# A helical minibinder on the sheet of a DUF3168 domain-containing protein

The binder covered a face of β-strands on the target, a DUF3168 domain-containing protein. Aromatic and aliphatic side chains surrounded a low, glycine-rich stretch of this surface, and charged residues lined the neighbouring strands and loops.

Target sequence: MQTDIFLQKALVDEVKDVLKGYTTLNNGEPVKFNVYPQNLPAKKGKNDEDQFPYVLVCLDEEVIQEEEGDNICSIYFLVGLNDKNENRQGHFDVANVLNLISERFLKKRLIADRFRIQLPVSKKFQEDDTWPKFFGGMTTLWAVNKPMIKETEYD

Starting binder, 68 residues: MAEIRREMRNATTPEEFKALLEKTTRIAKELKEEGDPDNEDDLIQLTFFKIIIKLFIEIAEREVAKNQ

The predicted pose of the binder on its target:
Amino acid sequence: MQTDIFLQKALVDEVKDVLKGYTTLNNGEPVKFNVYPQNLPAKKGKNDEDQFPYVLVCLDEEVIQEEEGDNICSIYFLVGLNDKNENRQGHFDVANVLNLISERFLKKRLIADRFRIQLPVSKKFQEDDTWPKFFGGMTTLWAVNKPMIKETEYD
Amino acid sequence: MAEIRREMRNATTPEEFKALLEKTTRIAKELKEEGDPDNEDDLIQLTFFKIIIKLFIEIAEREVAKNQ
């Protein structure tokens, strides 16, 4: 399995764990997130409501480092919510979901014992009014651990 | 829609992604002005694409800055 695909699958599992039992800020309601690598499954019929809420964990282009640097994998995350509250504030949960995910990554340090998150983490939110659907995204960078000579402090 | 998705796969530079963002925005405006309720799904998809393109602009700009 290629390294970037393995990272993608590990991040899907991590996001599922982060969002297990999620309760919305805007409505105080429990929701179950659909977390998928890359793409949503095909719709059943014309209605897309079964696809929401979701997080997609997406590969970007491979970023090959210079000769001396770590290999860097770029992964981005896309969040979609369906929030029919007439207050039109569903973005609260978009932001909260992205924050929970990024906080998990930054606290854990290593994913699958081999992928280390790098800074910066950047988030983008929609500018259009698409009520009742709300979207956002996040970019992340991951260093692949290389074989290293481990030295004790007293060597 | 298929054209935009293809262009997203093929673009590599910040300038290409910015041009695609402008194109996507223009297409969304034209569909909104038609007022056809059958366009609602397409308008939502275009909003989704604009978020992706903005992420790609940032990624591409980071790559240019790293090489300077």

The binder's third helix lay across the strands, with Ile44, Phe48, Ile51, Ile52, Leu55 and Phe56 forming its nonpolar face. Each mutant was made from, and compared with, the best design at that point, called the template. All structures and effects on binding described here came from prediction, not from laboratory tests.

## The third helix and the borders of the sheet

Per the model, p.Leu55Ile probably left recognition of the target intact. Leu55 had rested against target Tyr76, Lys124 and Gly137 through Thr139. Isoleucine kept all of these except Tyr76, while binder Glu58 lost its hydrogen bond to target Ser122. An aliphatic side chain of equal size seemed acceptable, and the template stayed the same.

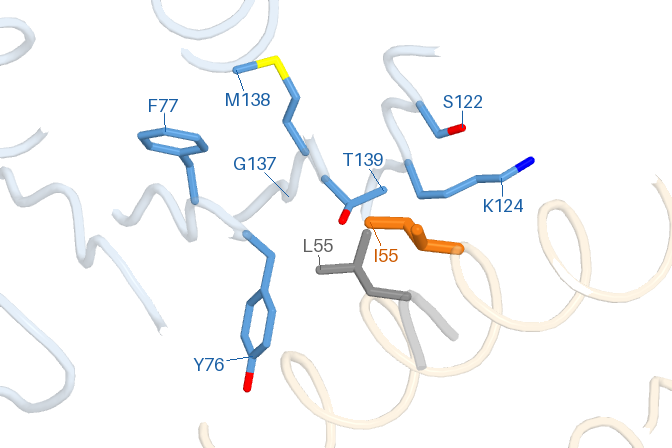
Binder p.Leu55Ile beside target Tyr76, Lys124 and Thr139, with the old side chain gray, the new one orange and target residues blue. Here and below, any dashes link polar atoms that lie close in one sampled model; the text goes by what most predictions agree on, which may be fewer bonds.

Under p.Lys54Glu and p.Ile59His, predicted affinity held steady. Lys54 had formed a salt bridge with target Glu127 and a hydrogen bond to the backbone of Phe125. Glutamate gave up both, lying against target Lys124 and near the like charge of Glu127. His59, like isoleucine, only grazed the target. New contacts from binder Leu55 to target Ser122 and Lys123 may have offset the losses. Neither substitution was kept.

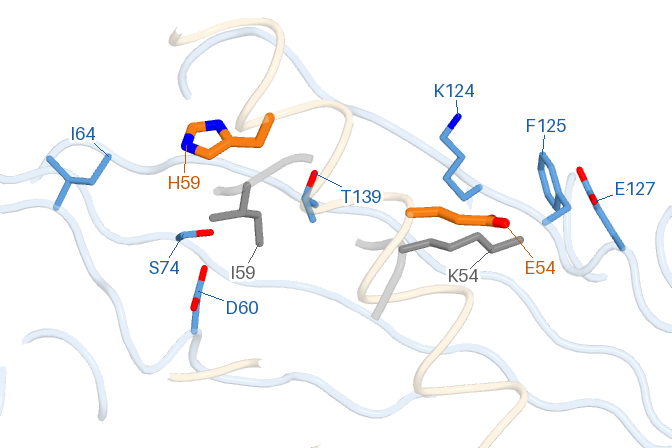
Binder p.Lys54Glu and p.Ile59His with target Asp60, Ile64, Lys124 and Glu127.

With p.Ala28Tyr and p.Ile59Arg, the modelled hold on the target tightened. On the second helix, Tyr28 reached target Asp128, where alanine had made no lasting contact. Arg59 replaced a glancing contact with salt bridges to target Asp60 and Glu61, and binder Ile51 and Leu55 gained packing along the target's Ser122–Lys124 strand. A long cation suits such an acidic patch, though the two contributions could not be separated. This mutant became the template.

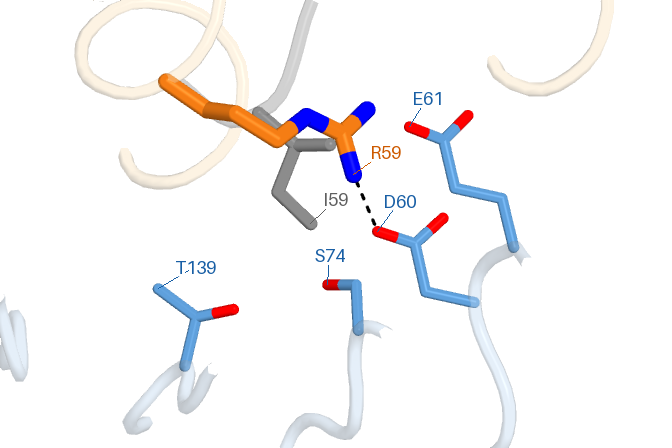
Binder p.Ile59Arg with target Asp60, Glu61, Ser74 and Thr139.

## The nonpolar patch around target Leu78

The p.Glu40Asp and p.Phe48Trp substitutions spared computed affinity. The shorter Asp40 lost the salt bridge to target Lys133. Trp48 preserved phenylalanine's packing against target Tyr54, Leu78 and Phe135 and added a hydrogen bond to that tyrosine. The effects may have cancelled, or both may have been small. The template was retained.

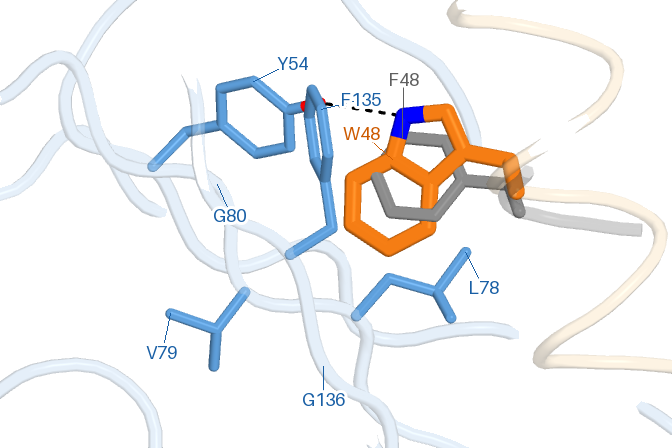
Binder p.Phe48Trp among target Tyr54, Leu78 and Phe135.

My reading of the prediction was that p.Ile52Tyr weakened binding. Ile52 had touched both Tyr76 and Leu78 of the target, whereas tyrosine kept only Tyr76. Binder Ile51 also parted from target Lys124, and binder Arg62 lost a hydrogen bond to Ser122. The ring probably fitted this space less well than a compact branched chain, and it was dropped.

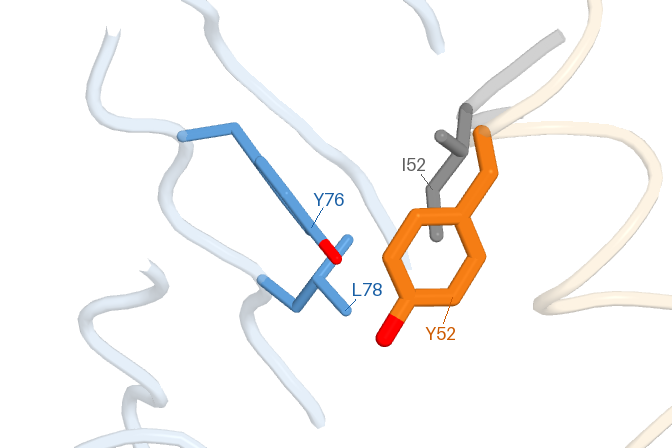
Binder p.Ile52Tyr next to target Tyr76 and Leu78.

## The target strand and loop from Ser122 to Thr130

Per the model, p.Lys50Arg with p.Glu58Gln probably impaired recognition. Arg50 maintained lysine's salt bridge to target Asp128. Gln58 merely leaned on target Lys124, losing glutamate's salt bridge to it and the hydrogen bond to Ser122. Position 58 thus looked the likelier cause, though it was not isolated. The pair was set aside.

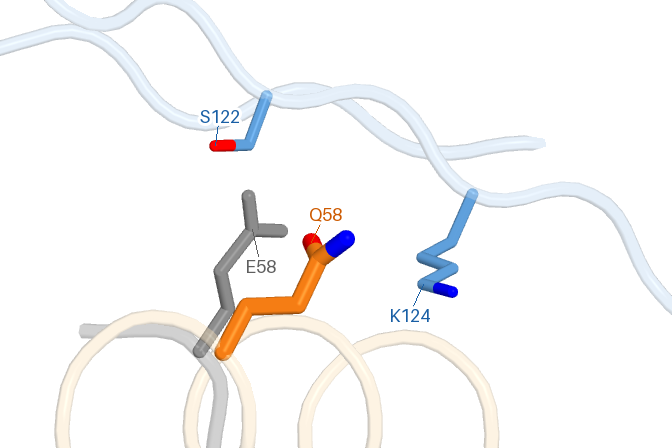
Binder p.Glu58Gln with target Ser122 and Lys124.

Under p.Glu40Trp and p.Glu58Arg, expected affinity went down. Trp40 only brushed the surface, giving up the salt bridge to target Lys133. Arg58 still hydrogen-bonded to target Ser122 but put a positive charge beside Lys124. Two target lysines had lost their acidic partners, which plausibly explained the decline, and neither substitution was kept.

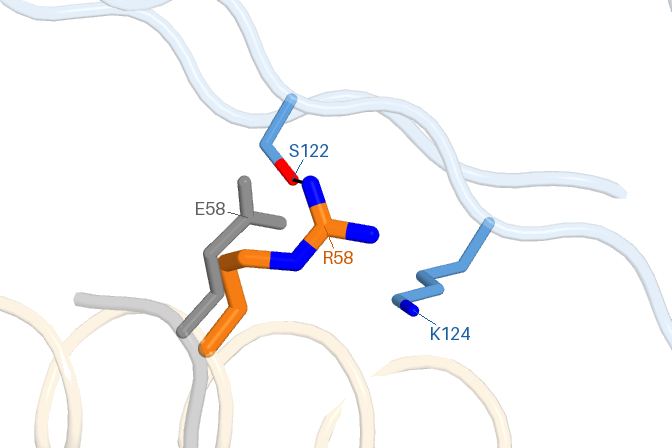
Binder p.Glu58Arg near target Ser122 and Lys124.

With p.Thr47Phe and p.Phe48Ser, the predicted hold loosened. Phe47 settled onto target Gln126, Asp128, Thr130 and Phe135, which threonine had only skimmed. Ser48, however, kept just Leu78 of its target partners, and binder Tyr28, Lys32 and Lys54 lost contacts along the target's Phe125–Asp129 stretch. A ring at 47 apparently could not stand in for the one at 48, so the template stood.

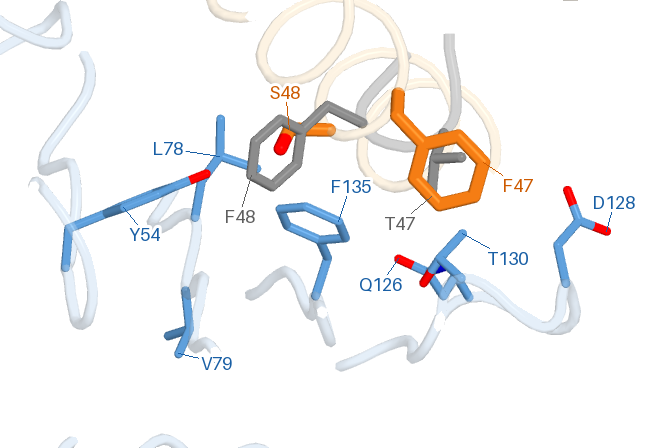
Binder p.Thr47Phe and p.Phe48Ser with target Tyr54, Leu78, Gln126 and Phe135.

The p.Lys54Arg substitution greatly boosted predicted affinity. Arginine retained lysine's hydrogen bond to the target Phe125 backbone, its salt bridge to Glu127 and its packing against Lys124, and now also lay against Glu127. The broad guanidinium group may have served both polar partners better, despite the nearby positive charge of target Lys124. The contact change was modest for so large a gain. Arg54 entered the template.

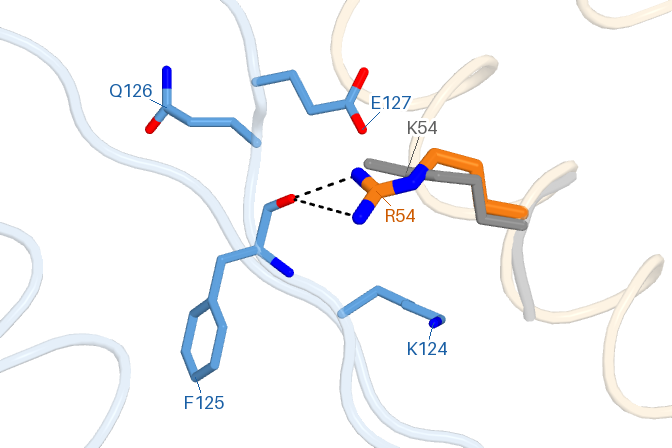
Binder p.Lys54Arg along target Lys124, Phe125, Gln126 and Glu127.

I took the prediction to mean that p.Glu58Phe weakened binding. In this template Glu58 hydrogen-bonded to target Ser122, and phenylalanine exchanged that bond for packing against Pro120 and Ser122. Binder Phe48 and Ile51 also lost touch with target Val79 and Phe125, respectively. Nonpolar contact seemed a poor replacement at this polar site, and Glu58 stayed.

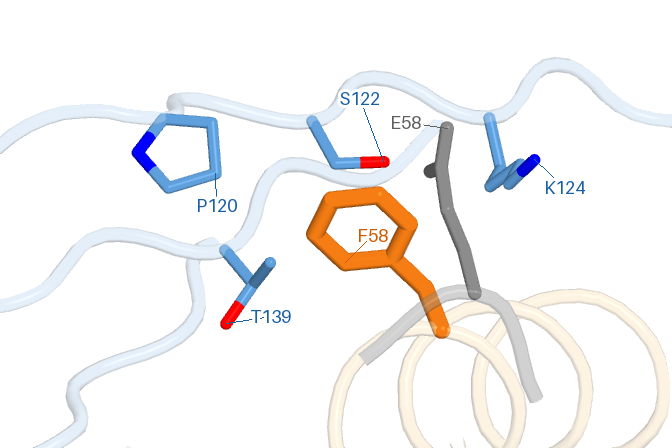
Binder p.Glu58Phe with target Pro120, Ser122 and Lys124.

Per the model, p.Thr25Arg probably impaired recognition severely. Neither side chain at this second-helix position made a stable target contact, so direct interactions did not explain the result. Nearby, binder Tyr28 left target Asp128, binder Lys32 lost its bond to the target Asp129 backbone, and binder Asp36 approached the like charge of Asp128. The helix may have been seated differently against the loop. Thr25 was retained.

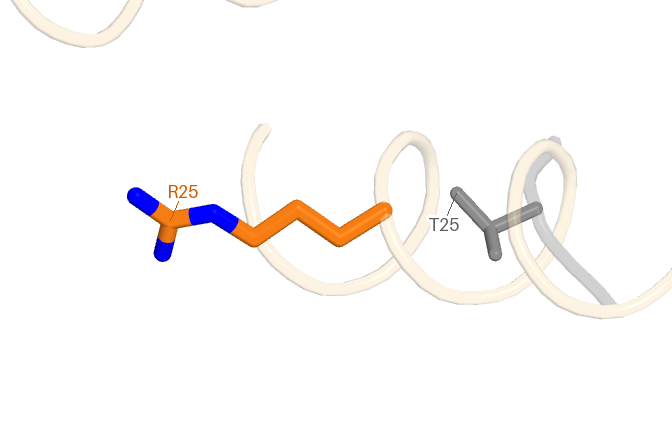
Binder p.Thr25Arg, with the old binder laid onto the new pose and no target residue near enough to draw.

## The middle of the sheet

Under p.Phe48Arg and p.Leu55Arg, computed affinity fell steeply. Arg48 hydrogen-bonded to target Tyr54 and still touched Leu78 and Phe135, but no longer packed against Tyr54 or Val79. Arg55 formed a salt bridge with target Asp60 and lay on Tyr76 and Thr139, abandoning Ser122–Lys124, Gly137 and Met138. The new polar bonds probably could not repay the cost of placing charges in the nonpolar centre. Both substitutions were discarded.

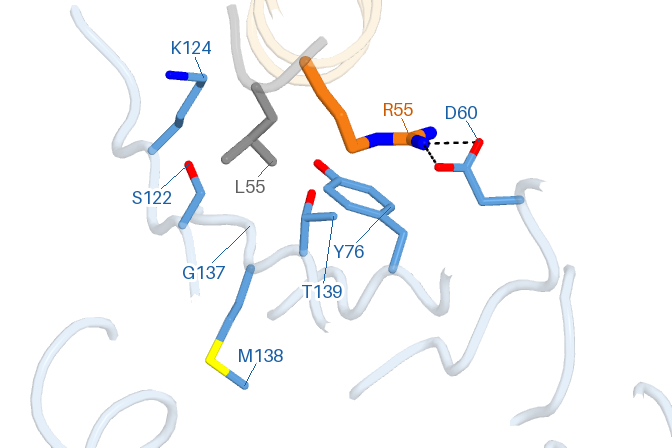
Binder p.Leu55Arg with target Asp60, Tyr76, Lys124 and Thr139.

With p.Leu55Tyr, the modelled hold slackened. Leucine had spanned two target strands, at Ser122–Lys124 and Gly137–Thr139, but tyrosine touched only Thr139. Binder Phe56 and Arg62 also came away from target Tyr76 and Pro120, respectively. Together with the tolerated isoleucine, this suggested a site shaped for a medium aliphatic chain. Leu55 remained.

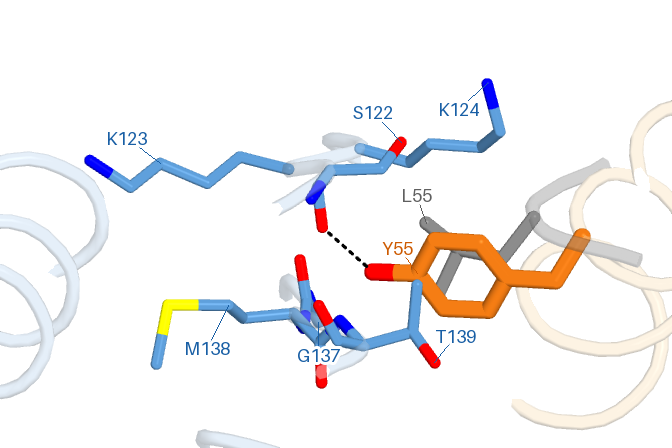
Binder p.Leu55Tyr beside target Ser122–Lys124 and Gly137–Thr139.

The p.Phe48Tyr substitution compromised predicted affinity. The ring still met target Tyr54, Leu78 and Phe135, and gained a hydrogen bond to Tyr54 while losing Val79. Tryptophan had made similar contacts without an evident penalty, though in a paired mutant of an earlier template, so the contacts gave no full explanation. Burying the hydroxyl may have been costly. Phe48 was kept.

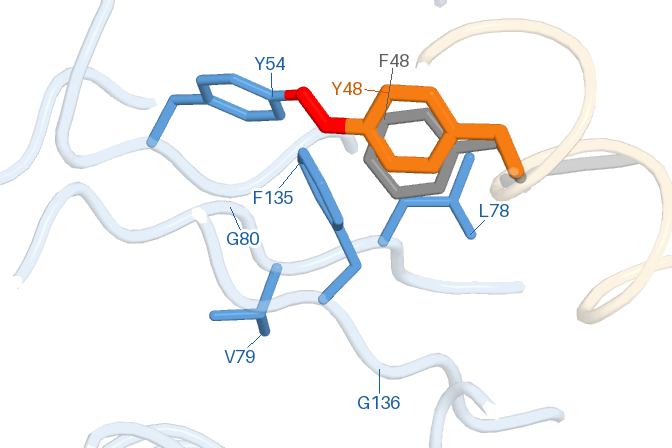
Binder p.Phe48Tyr among target Tyr54, Leu78, Val79 and Phe135.

## The charged rim

My inference from the model was that p.Asp41Leu with p.Arg54Gly weakened binding greatly. Leu41 lost the salt bridge to target Lys43, though it also removed a negative charge near Asp48. Gly54 gave up the bonds to target Phe125 and Glu127 and scarcely reached Lys124. Since glutamate at 54 had earlier lost those bonds without a net decline, lost packing, glycine's poor helix propensity or the change at 41 probably contributed. The template was unchanged.

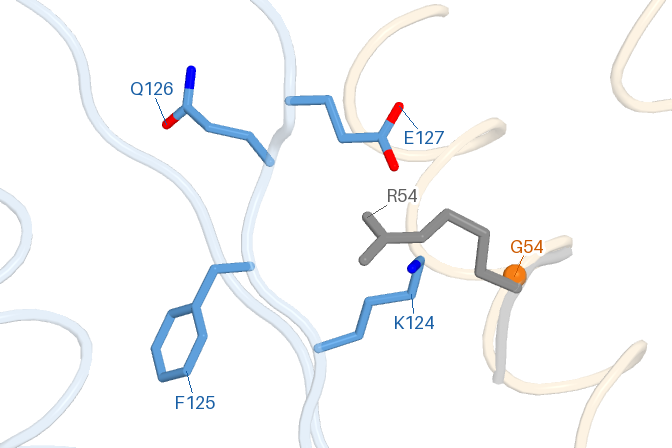
Binder p.Arg54Gly opposite target Lys124, Phe125 and Glu127.

Per the model, p.Asp41Asn with p.Glu58Leu probably impaired recognition. Neutral Asn41 made only faint contact with target Lys43, aspartate's salt-bridge partner. Leu58 rested on target Lys124 and could not replace the hydrogen bond to Ser122. Either loss could have mattered, and both acids stayed in the template.

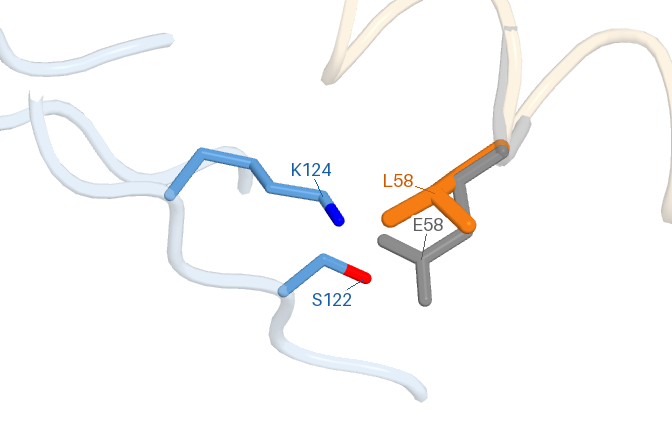
Binder p.Glu58Leu with target Ser122 and Lys124.

Under p.Asn39Tyr and p.Phe56Lys, predicted affinity went up. Position 39 had no persistent target contact before or after. Phe56 had lain against target Asp60 and Tyr76, whereas Lys56 formed a salt bridge with Asp60. Binder Arg59 gained bonds to target Glu61 and Thr139, although binder Ile44 and Leu55 each shed some packing. Better charge matching at the acidic patch was a plausible cause, but neither substitution was tested alone. Both joined the template.

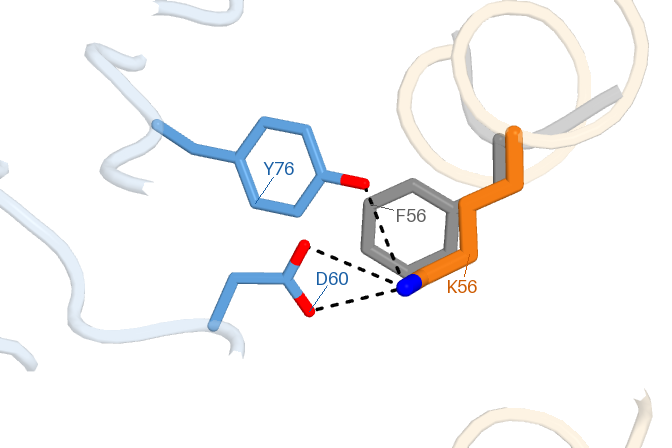
Binder p.Phe56Lys with target Asp60 and Tyr76.

With p.Lys56Tyr and p.Glu58Gln, the computed hold loosened. Tyr56 touched and hydrogen-bonded to target Asp60 but lacked the charge for a salt bridge. Gln58 lost the bond to target Ser122, which binder Arg62 took up, and binder Arg59 lost its bonds to target Ser74 and Thr139. Neutral polar groups seemed to serve less well than the charged pair, and the mutant was not carried forward.

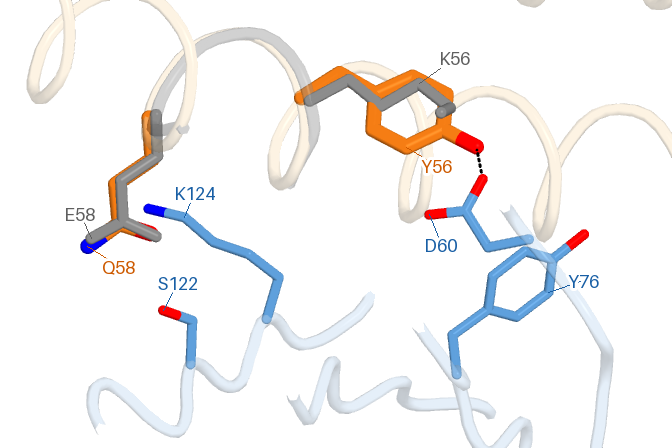
Binder p.Lys56Tyr and p.Glu58Gln with target Asp60, Tyr76, Ser122 and Lys124.

The p.Arg59Pro substitution reduced expected affinity. Arginine had paired with target Asp60 and Glu61 and hydrogen-bonded to Ser74 and Thr139, while proline made no lasting contact. Proline also tends to distort helices, which may explain why neighbouring binder Glu58 and Arg62 lost contacts with target Ser122 and Pro120. Arg59 was retained.

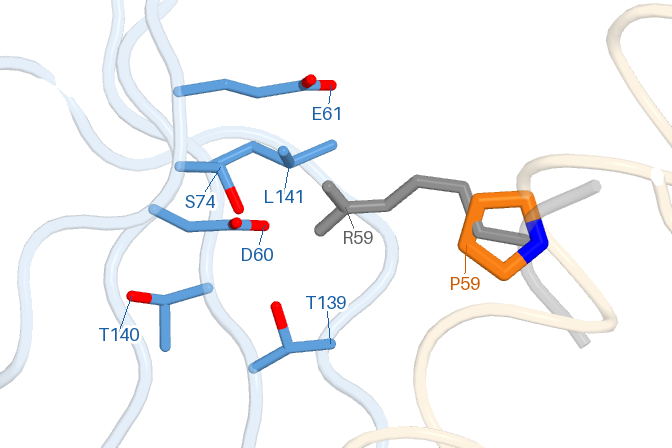
Binder p.Arg59Pro with target Asp60, Glu61, Ser74 and Thr139.

## The whole interface

The best design carried p.Ala28Tyr, p.Asn39Tyr, p.Lys54Arg, p.Phe56Lys and p.Ile59Arg. It ranked far above the start, and its interface was predicted with confidence.

Final sequence: MAEIRREMRNATTPEEFKALLEKTTRIYKELKEEGDPDYEDDLIQLTFFKIIIRLKIERAEREVAKNQ

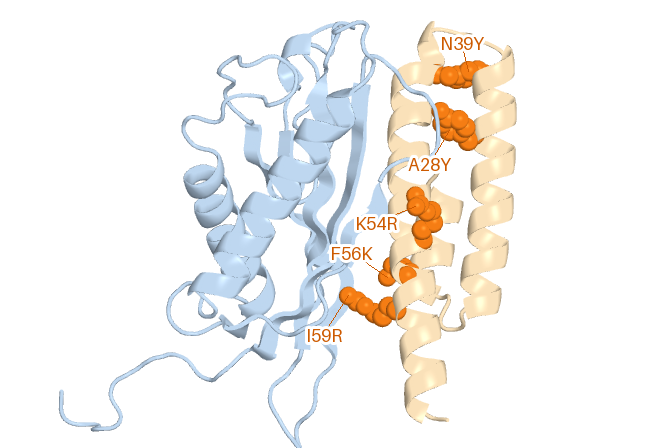
The final complex, with the target pale blue, the binder pale orange and side chains that differ from the start as orange spheres.

The predictions favored a helix with a nonpolar centre: Phe48 on the target's Tyr54, Leu78 and Phe135 patch, and medium aliphatic chains at binder positions 51, 52 and 55. Tryptophan at 48 and isoleucine at 55 appeared tolerable, while Ile44 and Ile51 were never varied.

Around that centre, they favored matched polar partners. Binder Arg54, facing target Glu127 and the Phe125 backbone, was the only gain traced to a single substitution. Binder Lys56 and Arg59 at target Asp60 and Glu61, and binder Tyr28 at target Asp128, each arrived in a favorable pair. The best design also kept Glu58 by target Ser122, and Glu40, Asp41 and Lys50 opposite target Lys133, Lys43 and Asp128.

The predictions argued against tyrosine at binder positions 48, 52 or 55, arginine at 25 and proline at 59. They also disfavored the paired mutants that put serine or arginine in the nonpolar centre or glycine at 54, and every mutant that replaced Glu58.